Binding the edge of a Paenibacillus P/Homo B domain

The surface this binder covers is the edge of a beta sheet, where a strand offers its backbone for hydrogen bonding beside a glutamate, a methionine and several other hydrophobic side chains. It belongs to a P/Homo B domain-containing protein from Paenibacillus. None of the binders here has been made or tested, so all structures and binding effects are predictions.

Target sequence: MKKTKASAVLIASAMLSLAPVASASENVASVSAQSVVSLSATEEVSNIKATIIDDNMFYPMDAHLINNVTHTGSSAYTGEFTTAPENGIYLNVWVKNNASSSVFIDISRNGLKITDGYELKGGSQKTISFEDMLGKGLSGDWEVYIYNKTGDKYNLNINARQF

Starting minibinder, 82 residues: QPKSLFAYIIPKDDGTIEYNIAYEDDDGDFRRLEIIISSDELNELRSTRFDKNLLLDILKDRADDDDVEEIAKRPEENDDYF

The binder's first strand pairs with that edge, its L5, A7 and I9 forming backbone hydrogen bonds with the target's M133, E131 and S129, respectively. Each round mutates the best binder so far, called the reference, and is compared with it.

Round 1. What do L5F and R32I do together? L5 rests against the target's M133 and L134, while R32, on the binder's third strand, grazes the target's I114.

Result: Predicted affinity is about the same, and the reference stays. F5 keeps the leucine's contacts, I32 packs against the target's I114, and binder S4 gains a hydrogen bond to the target's R109. Position 5 seems to tolerate another large hydrophobic residue.

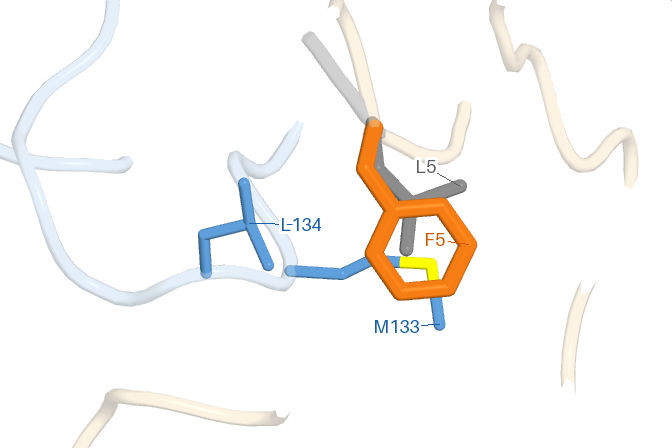
L5F beside the target's M133 and L134, with the old side chain gray, the new one orange and target residues blue. In every panel, a dashed line is a polar contact in that particular model; the discussion ignores those that don't recur across predictions.

Round 2. How does the binder respond to I10K with R46F? First-strand I10 lies against the target's Y118 and I128, and R46, in the binder's first helix, forms a salt bridge with the target's E131.

Result: Predicted affinity falls sharply, and the binder cannot be placed reliably. A charge in a hydrophobic contact and a lost salt bridge are both plausible causes.

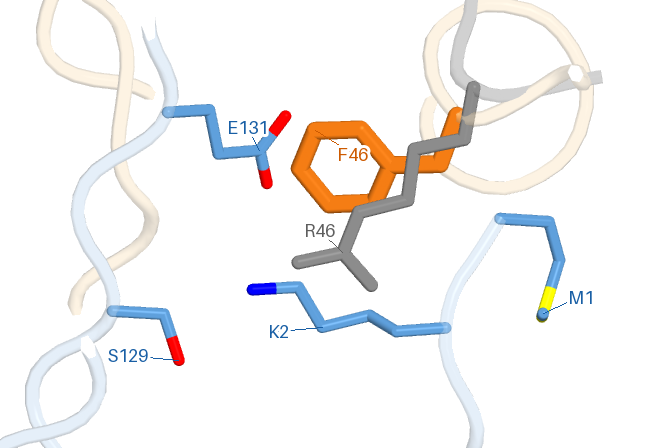
R46F, with target residues including S129 and E131.

Round 3. What about L5R and F30D? L5 contacts the target's M133 and L134, and F30, on the binder's third strand, covers the target's L112 and I114.

Result: The pair is predicted to be very harmful, with no dependable binding geometry. Both mutations put a charge where nonpolar surfaces met, which probably costs packing and makes water harder to shed.

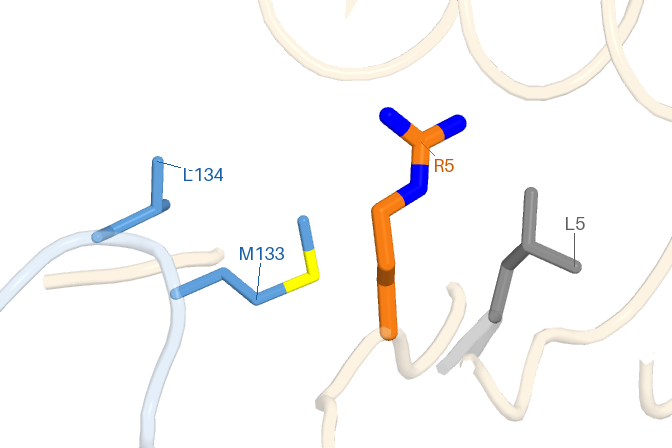
L5R near the target's M133 and L134.

Round 4. What follows from Y19L and R46L? Y19, on the binder's second strand, only brushes the target's M133, while R46 pairs with the target's E131.

Result: Predicted affinity falls, and the binder's placement is uncertain. Leucine cannot replace arginine's charge, though losing the tyrosine may matter too.

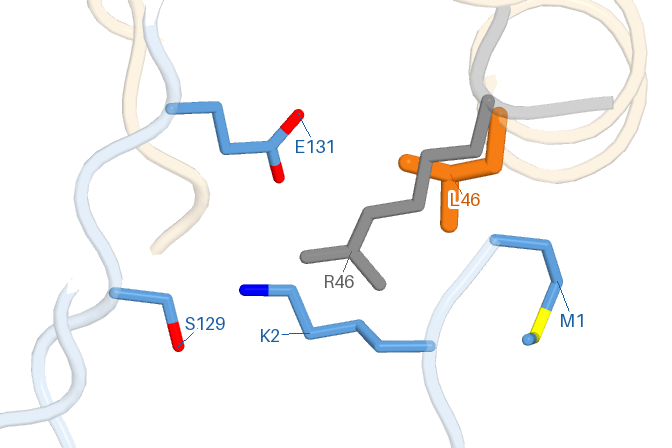
R46L in the vicinity of the target's S129 and E131.

Round 5. How do A22Q and R32F fare? Second-strand A22 has no consistent target contact, and R32 lightly touches the target's I114.

Result: They are predicted to boost binding, and both enter the reference. F32 packs against the target's T4, A6 and L112, while Q22 just reaches the target's R109 and L112. Binder Y19 now hydrogen-bonds to the target's E131 and leans on its M133, whereas binder I21 leaves that methionine and F30 leaves the target's I114. The ring's added packing may explain the gain, but neither mutation is tried alone.

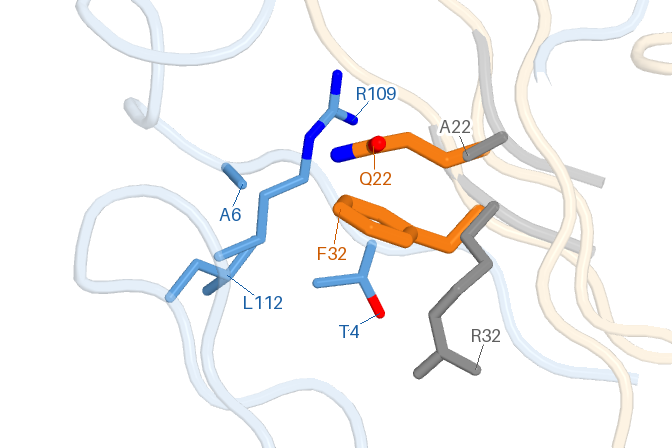
R32F and A22Q with the target's T4, A6, R109 and L112.

Round 6. What happens with Y19L and F30I? Y19 engages the target's E131 and M133, while F30 now skims the target's T4, K5 and A6.

Result: Predicted affinity falls steeply, leaving no trustworthy model of the complex. Leucine has neither tyrosine's hydroxyl nor its ring, a likely cost, although F30I could contribute.

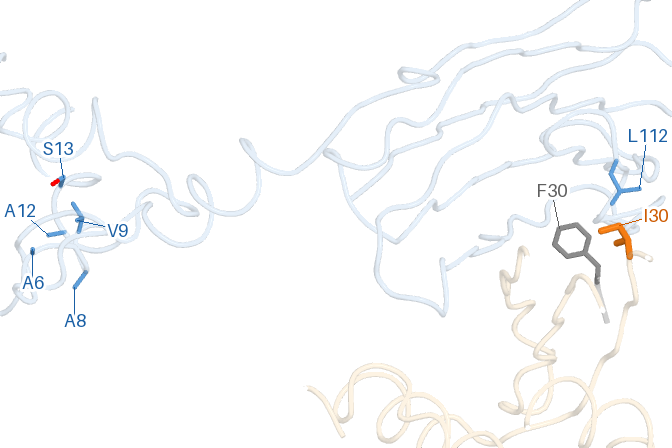
F30I among target residues including A6, V9 and L112.

Round 7. Do D29F and F32V change anything? Third-strand D29 grazes the target's K5, and F32 sits against the target's T4, A6 and L112.

Result: The pair is predicted to diminish binding. The binder shifts and its I21 regains the target's M133, but neither new residue holds a contact. Valine may be too short to fill the ring's place.

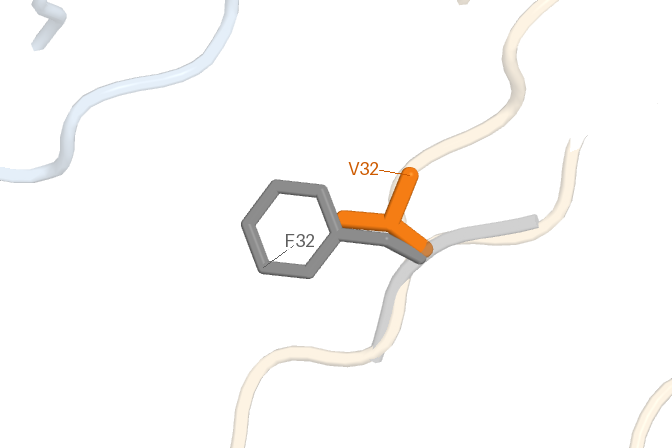
F32V, with no target residue near enough to draw.

Round 8. What is the effect of Y8G with S39K? First-strand Y8 hydrogen-bonds to the backbone of the target's I114 and packs against that residue and the target's F130. S39, in the first helix, makes no lasting contact.

Result: Predicted affinity rises, and both mutations are carried forward. G8 only brushes the target's S129 and F130, and K39 finds no steady partner. The binder moves, bringing its I9 against the target's F130 and taking its R74 off the target's L134. Removing a bulky ring may let the paired strands settle differently, but the contacts do not clearly explain the gain.

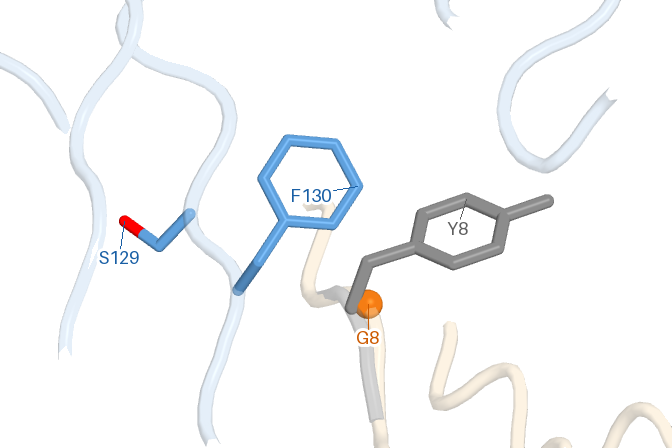
Y8G opposite the target's S129 and F130.

Round 9. Where do K12I and R46Y lead? First-strand K12 has no regular target contact, and R46 makes the salt bridge to the target's E131.

Result: They are predicted to diminish binding greatly, and no reliable arrangement emerges. Tyrosine can donate a hydrogen bond but lacks the positive charge that probably suits the glutamate. A cost from K12I cannot be excluded.

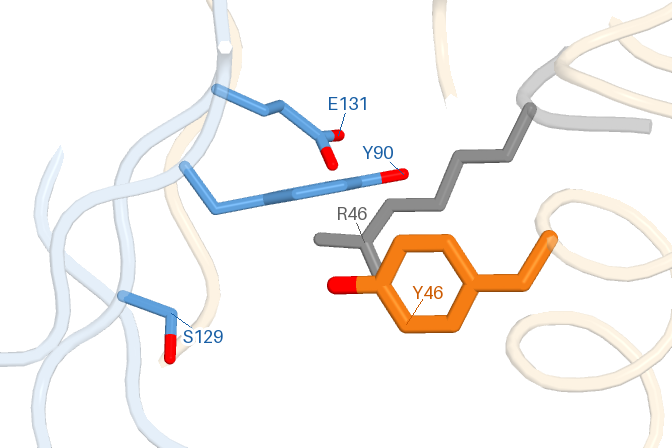
R46Y with the target's Y90, S129 and E131.

Round 10. What if Y19L is combined with R46M? Both original residues bond to the target's E131, and Y19 also touches the target's M133.

Result: Predicted affinity falls a long way, with the binder's position unresolved. The likely reason is that neither replacement offers the glutamate a good polar partner.

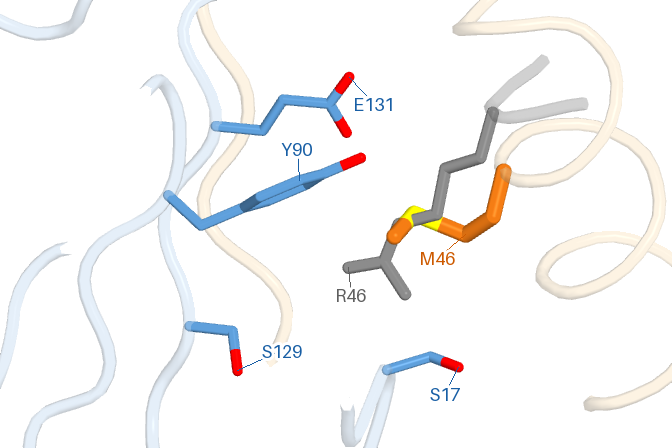
R46M with the target's S17, Y90, S129 and E131.

Round 11. How do A7S and K12R compare with the reference? A7 pairs with the backbone of the target's E131 and tucks against its M133. K12 has no steady partner.

Result: The pair is predicted to be very harmful. S7 retains alanine's contacts and R12 gains none, but the binder shifts. Its Y19 loses the bond to the target's E131, I9 leaves the target's F130, and F6 trades the target's I114 for D132, while Q22 gains a hydrogen bond to the target's R109. A hydroxyl may sit poorly beside the methionine, though serine's effect is not isolated.

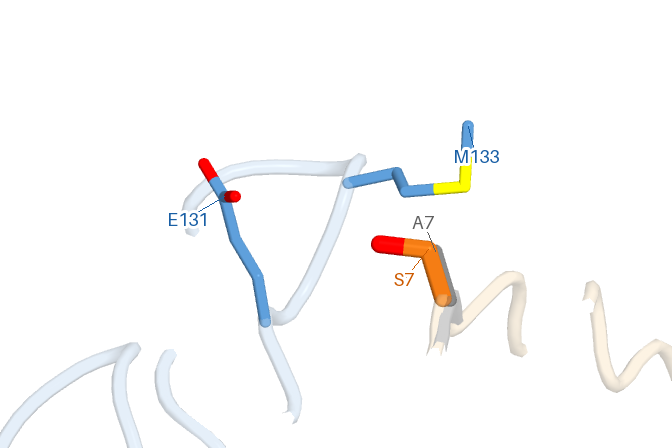
A7S next to the target's E131 and M133.

Round 12. What do the loop mutations D13I and R49W bring? D13 makes no persistent target contact, and R49 grazes the target's M133.

Result: Predicted affinity falls sharply. The binder moves, and neither new side chain settles on the target. The contacts leave this loss unexplained.

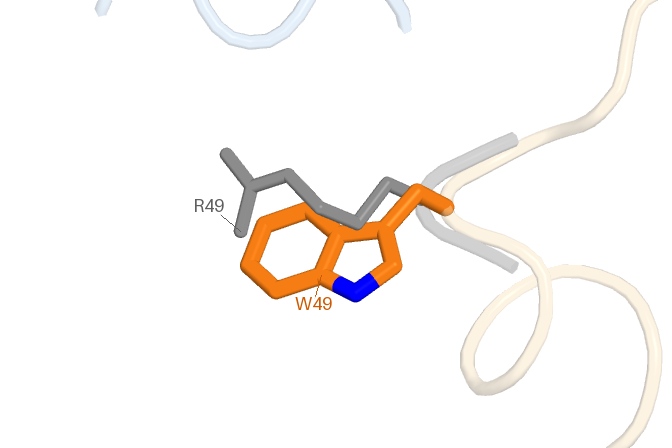
R49W, with no target residue within drawing range.

Round 13. What does Y19F do alone? The tyrosine hydrogen-bonds to the target's E131 and packs against its M133.

Result: The mutation is predicted to be harmful. F19 keeps the methionine contact but loses the hydrogen bond. In the shifted binder, I9 stops packing against the target's F130 and E131, and F6 exchanges the target's I114 for D132. Binder I21 and Q22 pick up the target's M133 and R109, respectively. Since only a hydroxyl is removed, its bond probably helps position the binder.

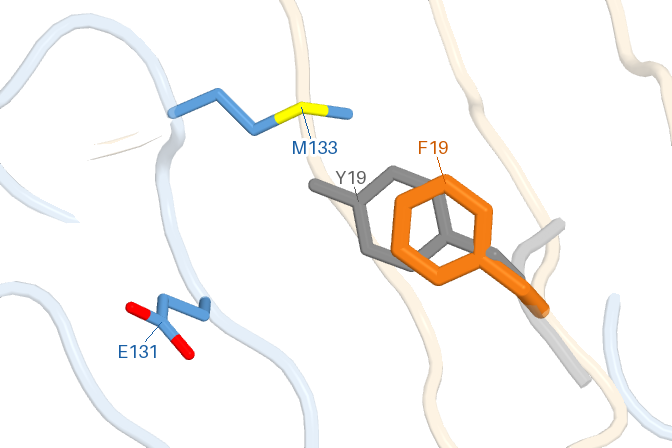
Y19F beside the target's E131 and M133.

Round 14. And Y19E, which replaces the same partner of the target's E131 and M133?

Result: It is predicted to diminish binding severely, and the complex cannot be modelled with confidence. Glutamate gives up the ring and probably repels the target's E131.

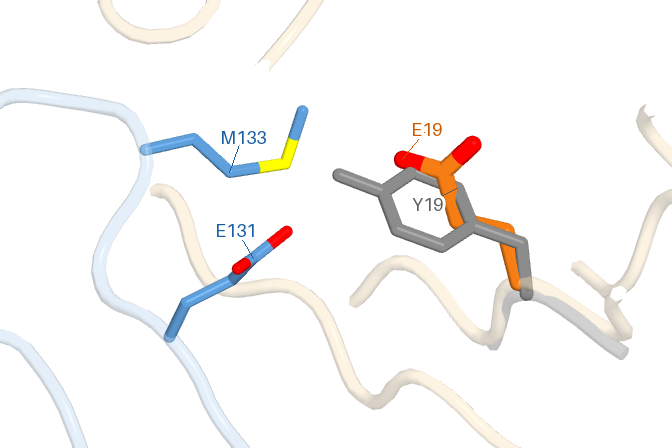
Y19E with the target's E131 and M133.

Round 15. What comes of I10Y? The isoleucine lies against the target's Y118 and I128.

Result: Predicted affinity rises, and I10Y joins the reference. Y10 keeps both contacts, adds packing with the target's M15 and T115, and hydrogen-bonds to the target's T115 and I114 backbone. As the binder adjusts, its P11 switches a backbone hydrogen bond from the target's K126 to Y118, and F30 leaves the target's L112. Tyrosine appears to suit a hydrophobic patch with polar groups at its rim, reaching the backbone that binder Y8 once held.

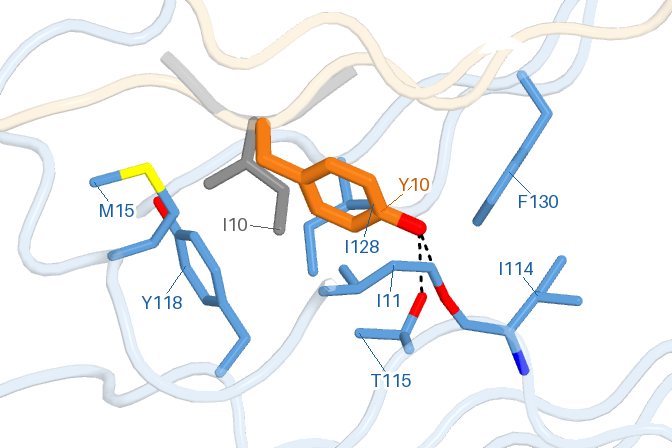
I10Y among target residues including M15, I114, T115, Y118 and I128.

Round 16. Do K39A and F82V matter? Neither K39 nor F82, at the binder's C terminus, touches the target consistently.

Result: The pair is predicted to be harmless but brings no clear gain, so the reference stays. Despite a shift, both positions remain without steady contacts, which may explain the tolerance. This also hints that Y8G mattered more than S39K in round 8.

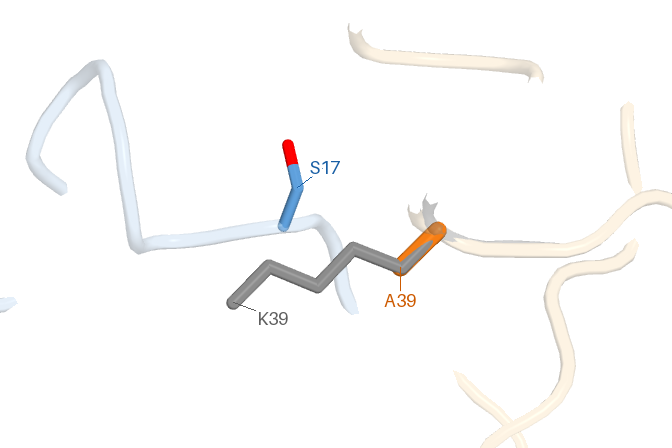
K39A with the target's S17.

Round 17. How does L5V perform? The leucine pairs with the backbone of the target's M133 and packs against both it and the target's L134.

Result: Predicted affinity falls steeply. V5 keeps those contacts, but the binder moves and its K3 loses a backbone hydrogen bond to the target's K136. Valine is shorter than leucine or phenylalanine and branches nearer the backbone, so it may fit less snugly.

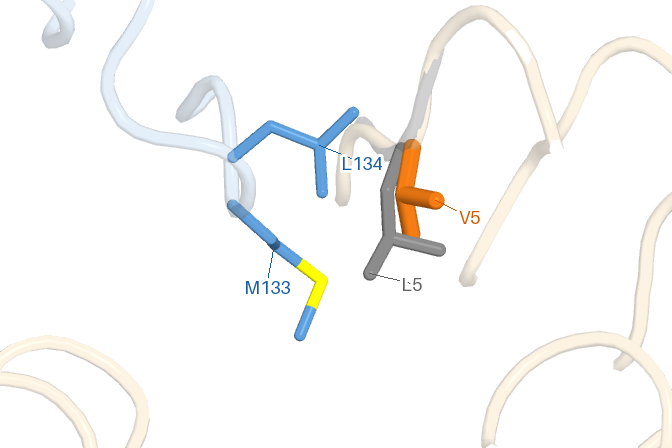
L5V against the target's M133 and L134.

Round 18. What about Y19W with F30R? Y19 holds the target's E131 and M133, while F30 no longer has a stable target contact.

Result: The combination is predicted to be very harmful. W19 meets the methionine but makes no bond to the glutamate, and R30 rests on the target's L112. In the shifted binder, P11 packs against the target's K126 and K3 loses its bond to the target's K136. The missing hydroxyl is again a likely cause, though F30R may share the blame.

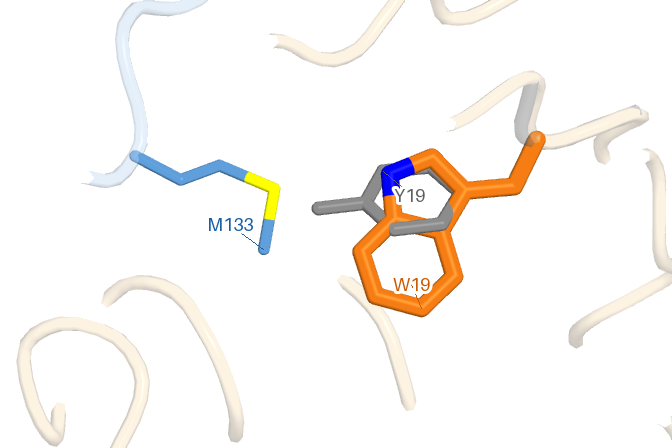
Y19W beside the target's M133.

The best design overall is that of round 15, carrying Y8G, I10Y, A22Q, R32F and S39K. Its predicted binding is far better than that of the starting design, and its interface is modelled with confidence.

Final sequence: QPKSLFAGIYPKDDGTIEYNIQYEDDDGDFRFLEIIISKDELNELRSTRFDKNLLLDILKDRADDDDVEEIAKRPEENDDYF

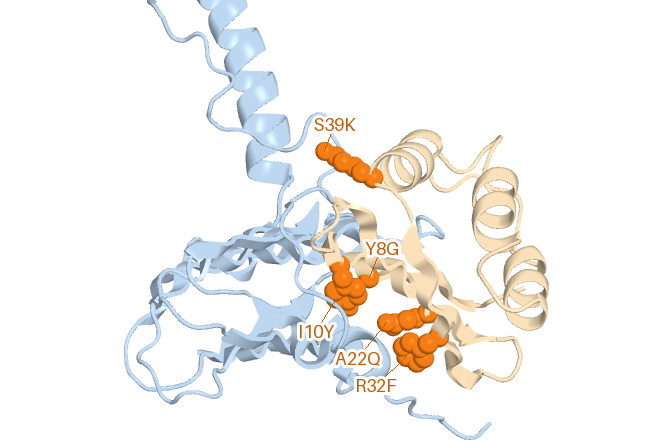
The whole final complex, with the target pale blue, the binder pale orange and side chains that differ from the start as orange spheres.

The predictions favor a binder that extends the target's sheet through the backbones of positions 5, 7 and 9. Along that strand, they favor leucine or possibly phenylalanine at 5, alanine at 7, and tyrosine at 10 for both packing and hydrogen bonds. Glycine seems preferable to tyrosine at 8. Binder F6, never varied, covers the target's R109, I114, F130, L138 and W142.

The target's E131 appears best served by tyrosine at binder position 19 and arginine at 46, although that arginine is only ever replaced alongside another mutation. The target's M133 is surrounded by binder L5, A7, Y19, F50 and L55. Phenylalanine at 32, introduced together with glutamine at 22, is favored against the target's L112.

The predictions argue against charges at hydrophobic contacts, valine at 5, and removing either side chain that bonds to the target's E131. Even changes as modest as L5V and Y19F lower predicted affinity, so the target appears to want a close match in shape around its methionine and well-placed hydrogen-bond donors around its glutamate.